How does a small antibody domain grip a patch that mixes oily side chains with polar and charged ones? Nonpolar groups favor being covered, while polar groups need new partners when a binder displaces their water. Here the patch belongs to an HPt domain-containing protein from Cellvibrionaceae, and the binder is a nanobody.

The target: MTEAVIDTAVLNEMFGDDQALTRAILDQFRRSAAPYMVELVSAMGGRSADGVGALAHKLKSSSRTIGATPLGDLCECLEQAARQQDWEAMVRLQPEVEQMLQQVLQAVEQDSTS

The starting nanobody: QVQLQESGGGLVEAGGSLRLSCLGSGLISSFYAIGWFRQAPGKEREFVASIRISDGYTNYADSVKGRFTISRDNAKNTVYLQMSSLKPEDTAVYYCAGVTRSLQLVWGQGTQVTVSS

Predicted starting complex, target first:
Amino acid sequence: MTEAVIDTAVLNEMFGDDQALTRAILDQFRRSAAPYMVELVSAMGGRSADGVGALAHKLKSSSRTIGATPLGDLCECLEQAARQQDWEAMVRLQPEVEQMLQQVLQAVEQDSTS
Amino acid sequence: QVQLQESGGGLVEAGGSLRLSCLGSGLISSFYAIGWFRQAPGKEREFVASIRISDGYTNYADSVKGRFTISRDNAKNTVYLQMSSLKPEDTAVYYCAGVTRSLQLVWGQGTQVTVSS
């Protein structure tokens, strides 16, 4: 049994019986994930702390919208590390963010069946 | 960047009425839905009501059906929660929440509603 890494309760409650809107929001998250990963890799490779922070902020917000709290928390840590220009922390956090994002994407795929 | 701000909370006698407002810093047309949640002391936050922005479809928790009405005024960029027939068990902090088209979940800071008997 795959443990859920997302929680759509808030969305489902807000939308009532209209699962199409919850599904649209999950789909929008899925479509944005690859661009976010490219943006993260580019900012880390170019050693742009501002770029890392901007990406972390966007992914944090998107993650928390779909109830992906572990990913959102990792992104908050990454955003803070970027604000402090703590490259050792950013390098350590990058693979954790990437791995958690993959788990979230798998959960979104499973929940987005119609 | 989009923010939501609640107002209209206060003290009201049982059986009374109160209208909460949720004002957006950006256009509410940029949301899929906006809704209200509440949290009483020592309890989990619970859903109250929501409105789907595209067509105005509303949804209510069973505990408030018939007593609360959610509505919107696009010109004032505001969503309202009209509360009637208030009971002491409606006492809680009420939060406005919304999901934008850019996948941003935003919460207000909350407004206290206290229903005395």

All structures, and all changes in binding, are computed rather than measured. Numbering runs sequentially along each chain, with no antibody scheme.

The site is mostly helical, with a short loop at target G16 to D18. The nanobody's CDR1 loop meets target F15, L21, I25 and Q28, CDR2 reaches from M14 to L21, and CDR3 lies over I25, Q28, F29 and T65. Framework residues cover target V10, E13 and M14. Each round makes replacements in the running best, beginning with the starting nanobody.

## Round 1: Lysine and serines in CDR3

What does R101K/L103S/L105S do? It ranks lower, and the nanobody has no reliable predicted placement. In the starting design, L103 rests against target I25, Q28 and F29, and L105 against T65. R101 hydrogen-bonds to Q28 through its backbone, which lysine could also do. Small, polar serines would cover much less surface than the leucines, a plausible cost, though the replacements cannot be judged separately.

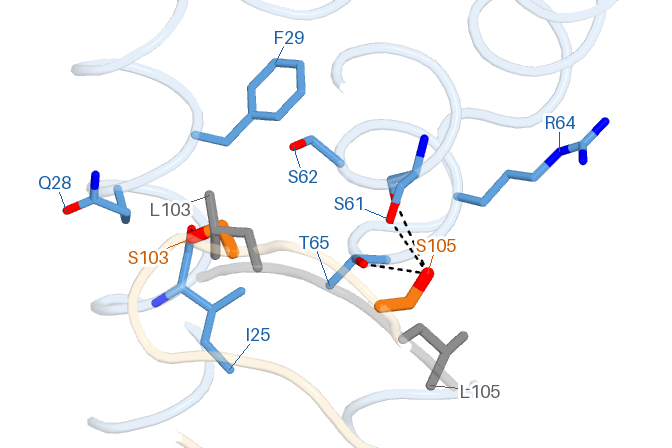
L103S and L105S near target I25, Q28, F29 and T65, with old side chains gray, new ones orange and target residues blue. Dashes in these pictures mark polar contacts in a single prediction; the discussion ignores those that don't recur across predictions.

## Round 2: Across the three loops

How does Y32F/R52Y/S102T fare? The prediction puts it behind, with its binding geometry uncertain. Y32 in CDR1 touches target L21 and I25 and hydrogen-bonds to Q28. R52 in CDR2 forms a salt bridge with target D18, while S102 in CDR3 only grazes Q28. The variant gives up both a hydroxyl and a positive charge, and this round cannot say which, if either, matters.

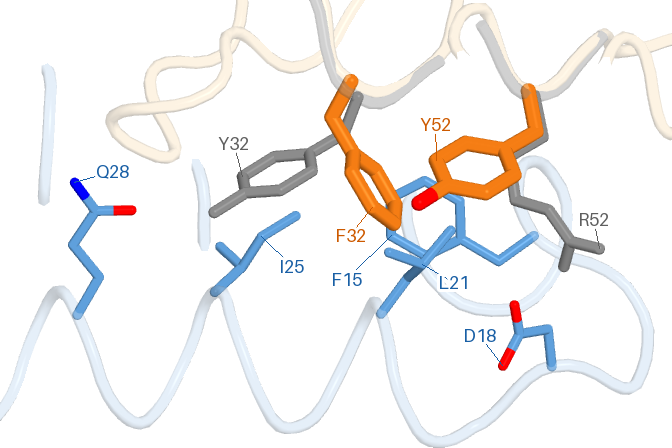
Y32F and R52Y, laid onto the earlier pose, near target D18, L21, I25 and Q28.

## Round 3: Aspartate, proline and valine

What about N59D/V99P/L103V? This variant is inferior by the score and finds no dependable pose. N59 in CDR2 lies against target G16, so aspartate there would bring negative charge toward an acidic loop. In CDR3, proline restricts the backbone at lightly engaged position 99, and valine shortens the reach of L103 toward target I25 and F29. Any of these could contribute.

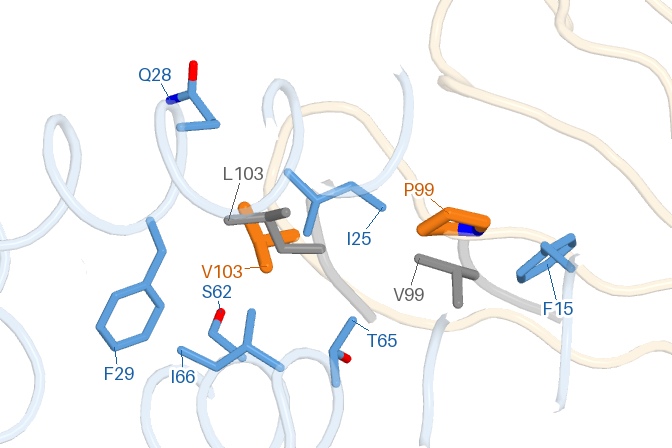
L103V and V99P near target F15, I25, F29 and T65.

## Round 4: Leucine at 33

What happens with A33L alone? It is predicted to be deleterious, and the modelled complex becomes uncertain. A33 in CDR1 sets its methyl group against target F15. Leucine is also nonpolar, so the likelier problem is size: there may be little room beside that ring.

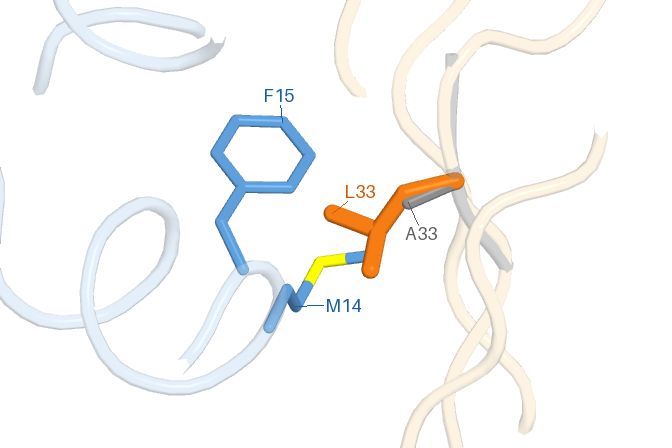
A33L, laid onto the earlier pose, beside target M14 and F15.

## Round 5: Tryptophan at 50

How does S50W in CDR2 compare? It ranks lower, with no trustworthy placement. S50 touches target M14 and hydrogen-bonds to its backbone. Tryptophan removes the hydroxyl and probably crowds a spot where the two chains come close.

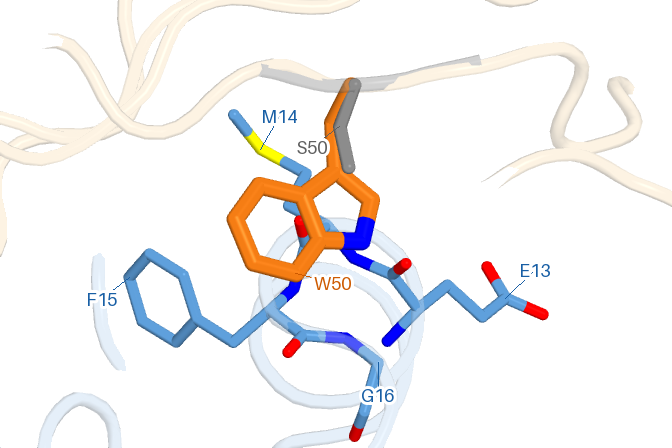
S50W, laid onto the earlier pose, beside target E13 to G16.

## Round 6: Alanine, arginine and tyrosine

Where does V99A/Q104R/L105Y land? It comes out behind in the prediction, which cannot settle on a complex. Within CDR3, V99 and Q104 have only glancing contacts, while L105 lies against target T65 and bonds to it through the backbone. Trimming the valine while enlarging the other two may upset the loop's fit, but the effects are not separable.

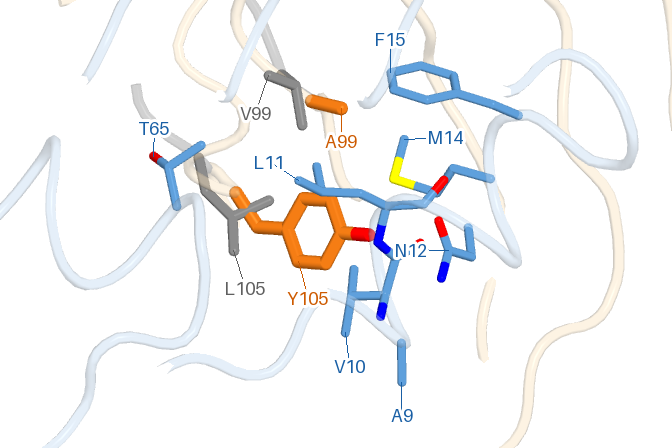
L105Y and V99A, laid onto the earlier pose, near target V10, M14, F15 and T65.

## Round 7: Glutamines in CDR2

What comes of S50Q/R52Q/S102D? The combination is inferior by the score, and its pose is unreliable. Glutamine lengthens the side chain at 50, next to target M14, and at 52 it cannot supply the charge that pairs with D18. Aspartate adds a charge at 102, near target Q28. The lost salt bridge is a suspect shared with round 2, though neither round isolates it.

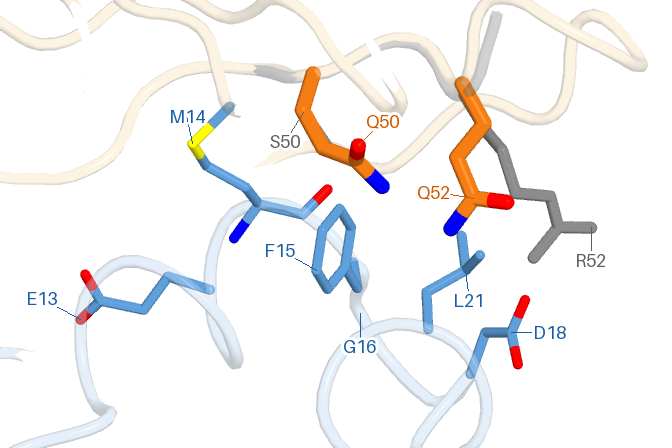
S50Q and R52Q, laid onto the earlier pose, near target M14, D18 and L21.

## Round 8: Arginine at 103

What does L103R do in CDR3? It is predicted to be roughly neutral, so the starting design remains the running best. Arginine still lies along target I25 and Q28, but loses the leucine's contact with F29 and backbone hydrogen bond to T65. Its long hydrocarbon stem may partly stand in for leucine, although the contacts do not explain why those losses cost so little.

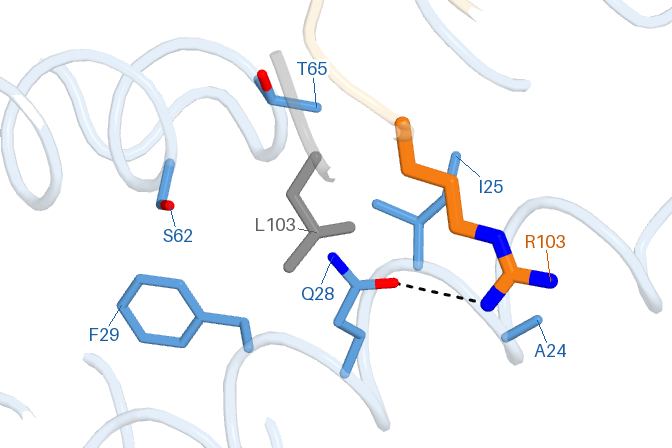
L103R near target I25, Q28, F29 and T65.

## Round 9: Phenylalanine at 32

And Y32F by itself? It ranks far higher and becomes the running best. The CDR1 ring gives up its hydrogen bond to target Q28, keeps L21 and I25, and now lies against A24 and Q28 as well. Without a hydroxyl to accommodate, it can presumably settle better on this largely nonpolar helix face.

Other contacts rearrange too. Nanobody A33 reaches target L21, and framework F37 and F47 both meet target F15, while F47 leaves E13 and S50 leaves M14. In hindsight, round 2's setback probably came from R52Y, S102T or their combination with this replacement.

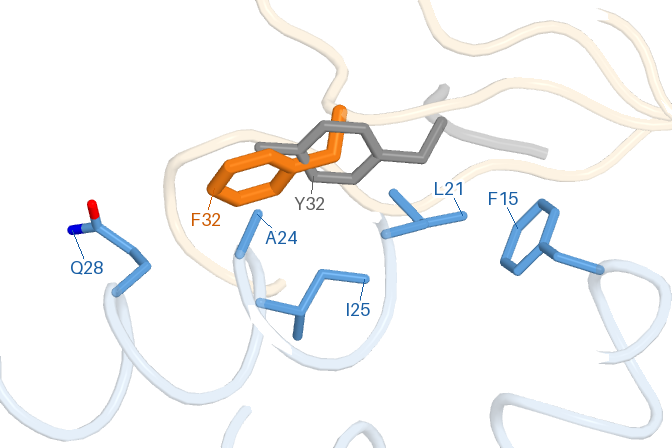
Y32F near target L21, A24, I25 and Q28.

## Round 10: Two tyrosines and an alanine

How does F32Y/V99A/L105Y compare? It falls far behind in the prediction, without a credible pose. Restoring the hydroxyl at 32 undoes round 9. In the running best, V99 sits against target F15, I25 and T65, and L105 against M14, so the other replacements also alter nonpolar contacts. Both appeared in round 6, but neither is tested alone.

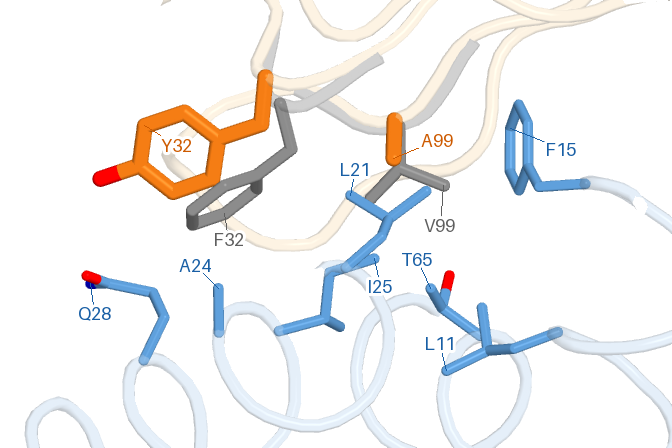
F32Y and V99A, laid onto the earlier pose, near target F15, L21, A24, I25 and Q28.

## Round 11: Phenylalanine at 105

What is the effect of L105F? The replacement is predicted to be deleterious. Where the CDR3 leucine touches target M14, phenylalanine also reaches V10, F15 and T65, but framework F37 loses its contact with F15. The larger ring may be displacing a useful neighbor. Touching more of the target does not guarantee a better fit.

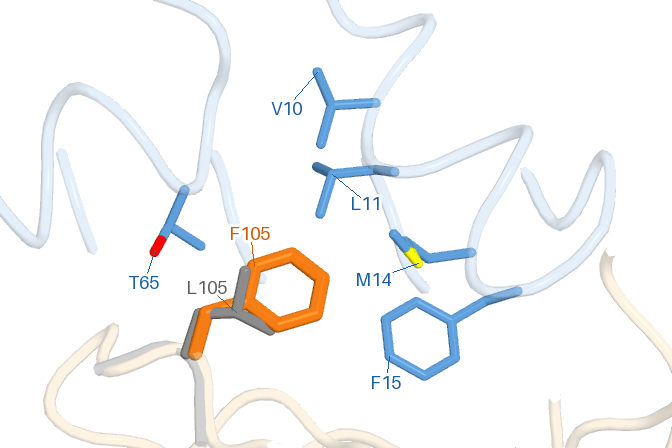
L105F near target V10, M14, F15 and T65.

## Round 12: Alanine, glycine and glutamine

How does G98A/S102G/L103Q turn out? It ranks lower, and the nanobody shifts on the target. CDR3 positions 98 and 102 have little contact before or after. Q103 keeps target I25 but loses Q28, F29, S62 and the backbone bond to T65. Meanwhile, F32 comes away from target A24, I25 and Q28. New contacts with target V10, E13 and M14 apparently fail to compensate, though no single replacement can be blamed.

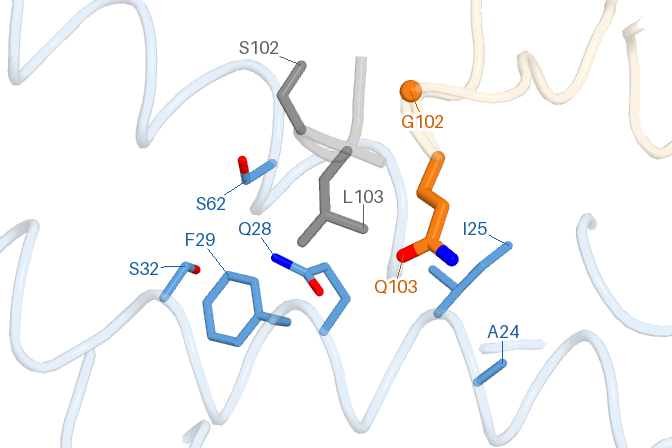
L103Q and S102G near target I25, Q28, F29 and S62.

## Round 13: Tyrosine, isoleucine and phenylalanine

What follows from S50Y/R52I/L103F? The variant is far inferior by the score, with no convincing placement. S50, now against target F15, becomes a large ring, as does L103 beside target I25 and F29. Isoleucine at 52 cannot form the salt bridge to D18. Crowding and lost charge pairing are both reasonable explanations.

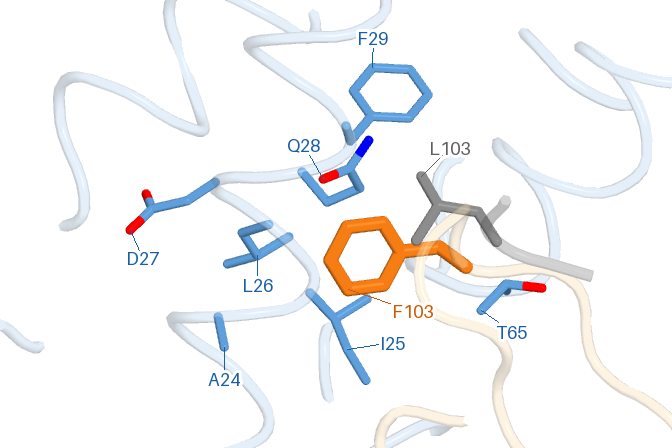
L103F, laid onto the earlier pose, near target I25, Q28, F29 and T65.

## Round 14: Leucine, aspartate and threonine

Where does F32L/S50D/L103T rank? It comes out behind in the prediction. L32 holds target I25 and Q28 but misses L21 and A24, which the ring covered. D50 still touches target F15, but places negative charge near D18. T103 preserves the leucine's contacts and hydrogen-bonds to target S62, and the backbone at 101 and 102 gains bonds to Q28, Y36 and S62. Reduced coverage and charge repulsion may outweigh those gains.

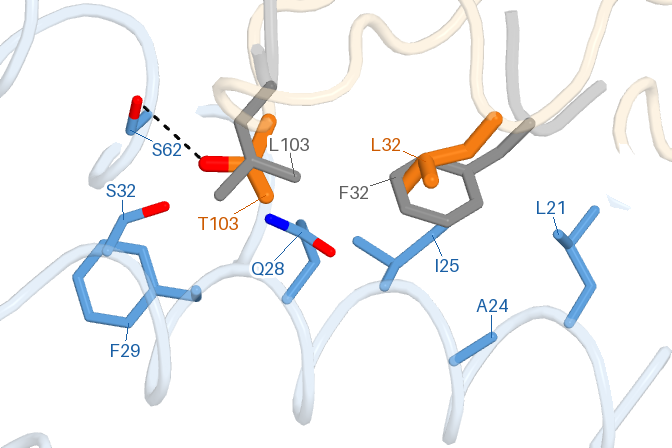
L103T and F32L near target L21, A24, I25, Q28, F29 and S62.

## Round 15: Leucine, valine and glutamate

What does G35L/S50V/V99E do? It ranks far lower and leaves the pose in doubt. All three positions are near target F15: G35 in CDR1 brushes it, while S50 and V99 rest against it. The replacements add bulk at 35, remove a hydroxyl at 50 and put a charge at 99, where valine also meets target I25. Each could disturb this nonpolar cluster.

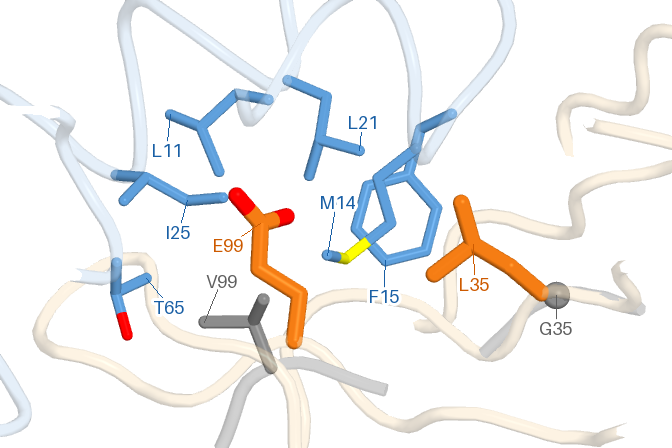
V99E and G35L, laid onto the earlier pose, near target M14, F15, I25 and T65.

## Round 16: Phenylalanine at 50

How does S50F fare alone? It is predicted to be strongly deleterious. Serine touches target F15, but the new ring lies against D18 and L21 instead. Nanobody R52 loses its salt bridge, even as Y57 and N59 gain hydrogen bonds to D18. F32 also loses target Q28, and F37 loses F15. The ring seems to disrupt its surroundings, consistent with every variant that enlarges position 50 ranking lower.

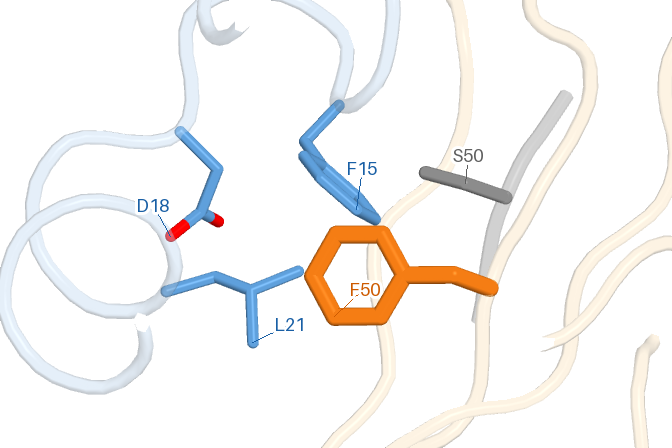
S50F near target F15, D18 and L21.

## Round 17: Leucine, phenylalanine and aspartate

What happens with G98L/R101F/Q104D in CDR3? It is superior by the score and becomes the running best. D104 hydrogen-bonds to target S61, whereas glutamine only skimmed T65. F101 forms a backbone hydrogen bond to target Q28, which arginine hardly reached in the previous running best. L98, like glycine, makes little contact with F15.

Elsewhere, nanobody F47 and S50 gain hydrogen bonds to the backbone of target E13 and F15, respectively, and A97 meets F15. In exchange, F37 leaves target F15, V99 leaves T65, and N59 loses a bond to G16. A better-seated CDR3 could explain the gain, but the credit belongs to the set.

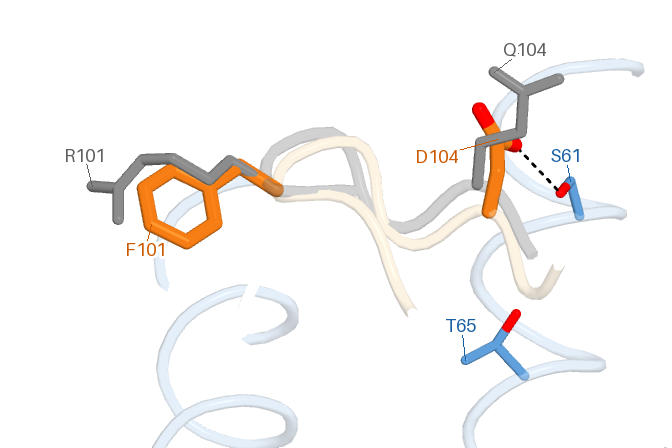
Q104D and R101F, with target S61 and T65.

## Round 18: Serine, phenylalanine and glutamine

What is the result of A33S/I34F/L103Q? It ranks far lower, and no clear pose emerges. In CDR1, serine puts a hydroxyl where A33 meets target F15 and L21, and phenylalanine enlarges position 34, which is scarcely in contact. Glutamine makes position 103 polar beside target I25 and F29, as in round 12. Their individual costs remain unknown.

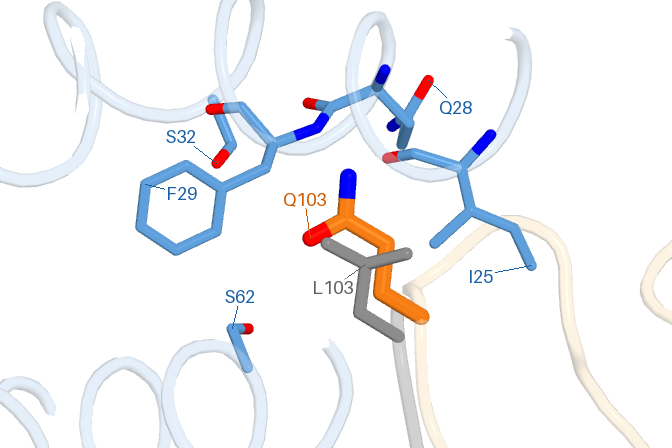
L103Q, laid onto the earlier pose, near target I25, Q28, F29 and S62.

## What this target asks of a binder

The best design overall comes from round 17 and carries Y32F/G98L/R101F/Q104D. It ranks far above the start, with a confidently predicted interface.

Its sequence: QVQLQESGGGLVEAGGSLRLSCLGSGLISSFFAIGWFRQAPGKEREFVASIRISDGYTNYADSVKGRFTISRDNAKNTVYLQMSSLKPEDTAVYYCALVTFSLDLVWGQGTQVTVSS

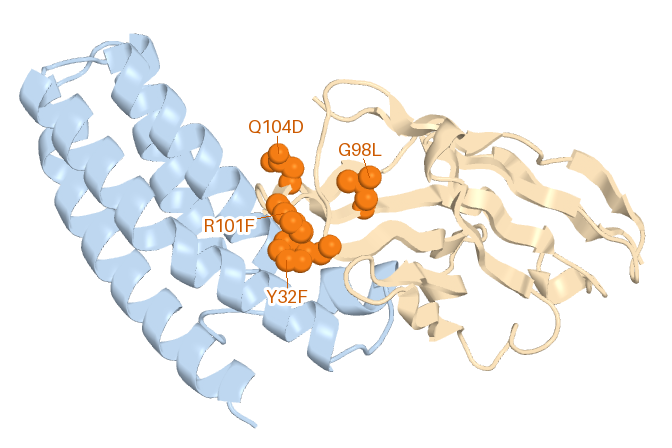
The final complex, with the target pale blue, the nanobody pale orange and side chains that differ from the start as orange spheres.

The predictions favor closely fitted nonpolar cover for target M14, F15, L21 and I25. The clearest preference is phenylalanine at nanobody position 32, spanning target L21, A24, I25 and Q28. Around target F15, they favor keeping A33 and S50 small, V99 nonpolar, and leucine at 105. Framework F37, F47 and W107 complete the cover over target M14 and F15. Leucine at 103 reaches target I25 and F29, although arginine is about equally acceptable in the starting design.

The modelled polar contacts pair nanobody R52 with target D18, framework R45 with E13, and D104 with S61, supported by backbone bonds from F101 to Q28 and L103 to T65. L98, F101 and D104 are supported only as a group.

The predictions discourage leucine at 33, large rings at 50 and 105, and a hydroxyl on the ring at 32. With less certainty, since the evidence comes from combined replacements, they also argue against removing the positive charge at 52 or adding negative charge near target D18.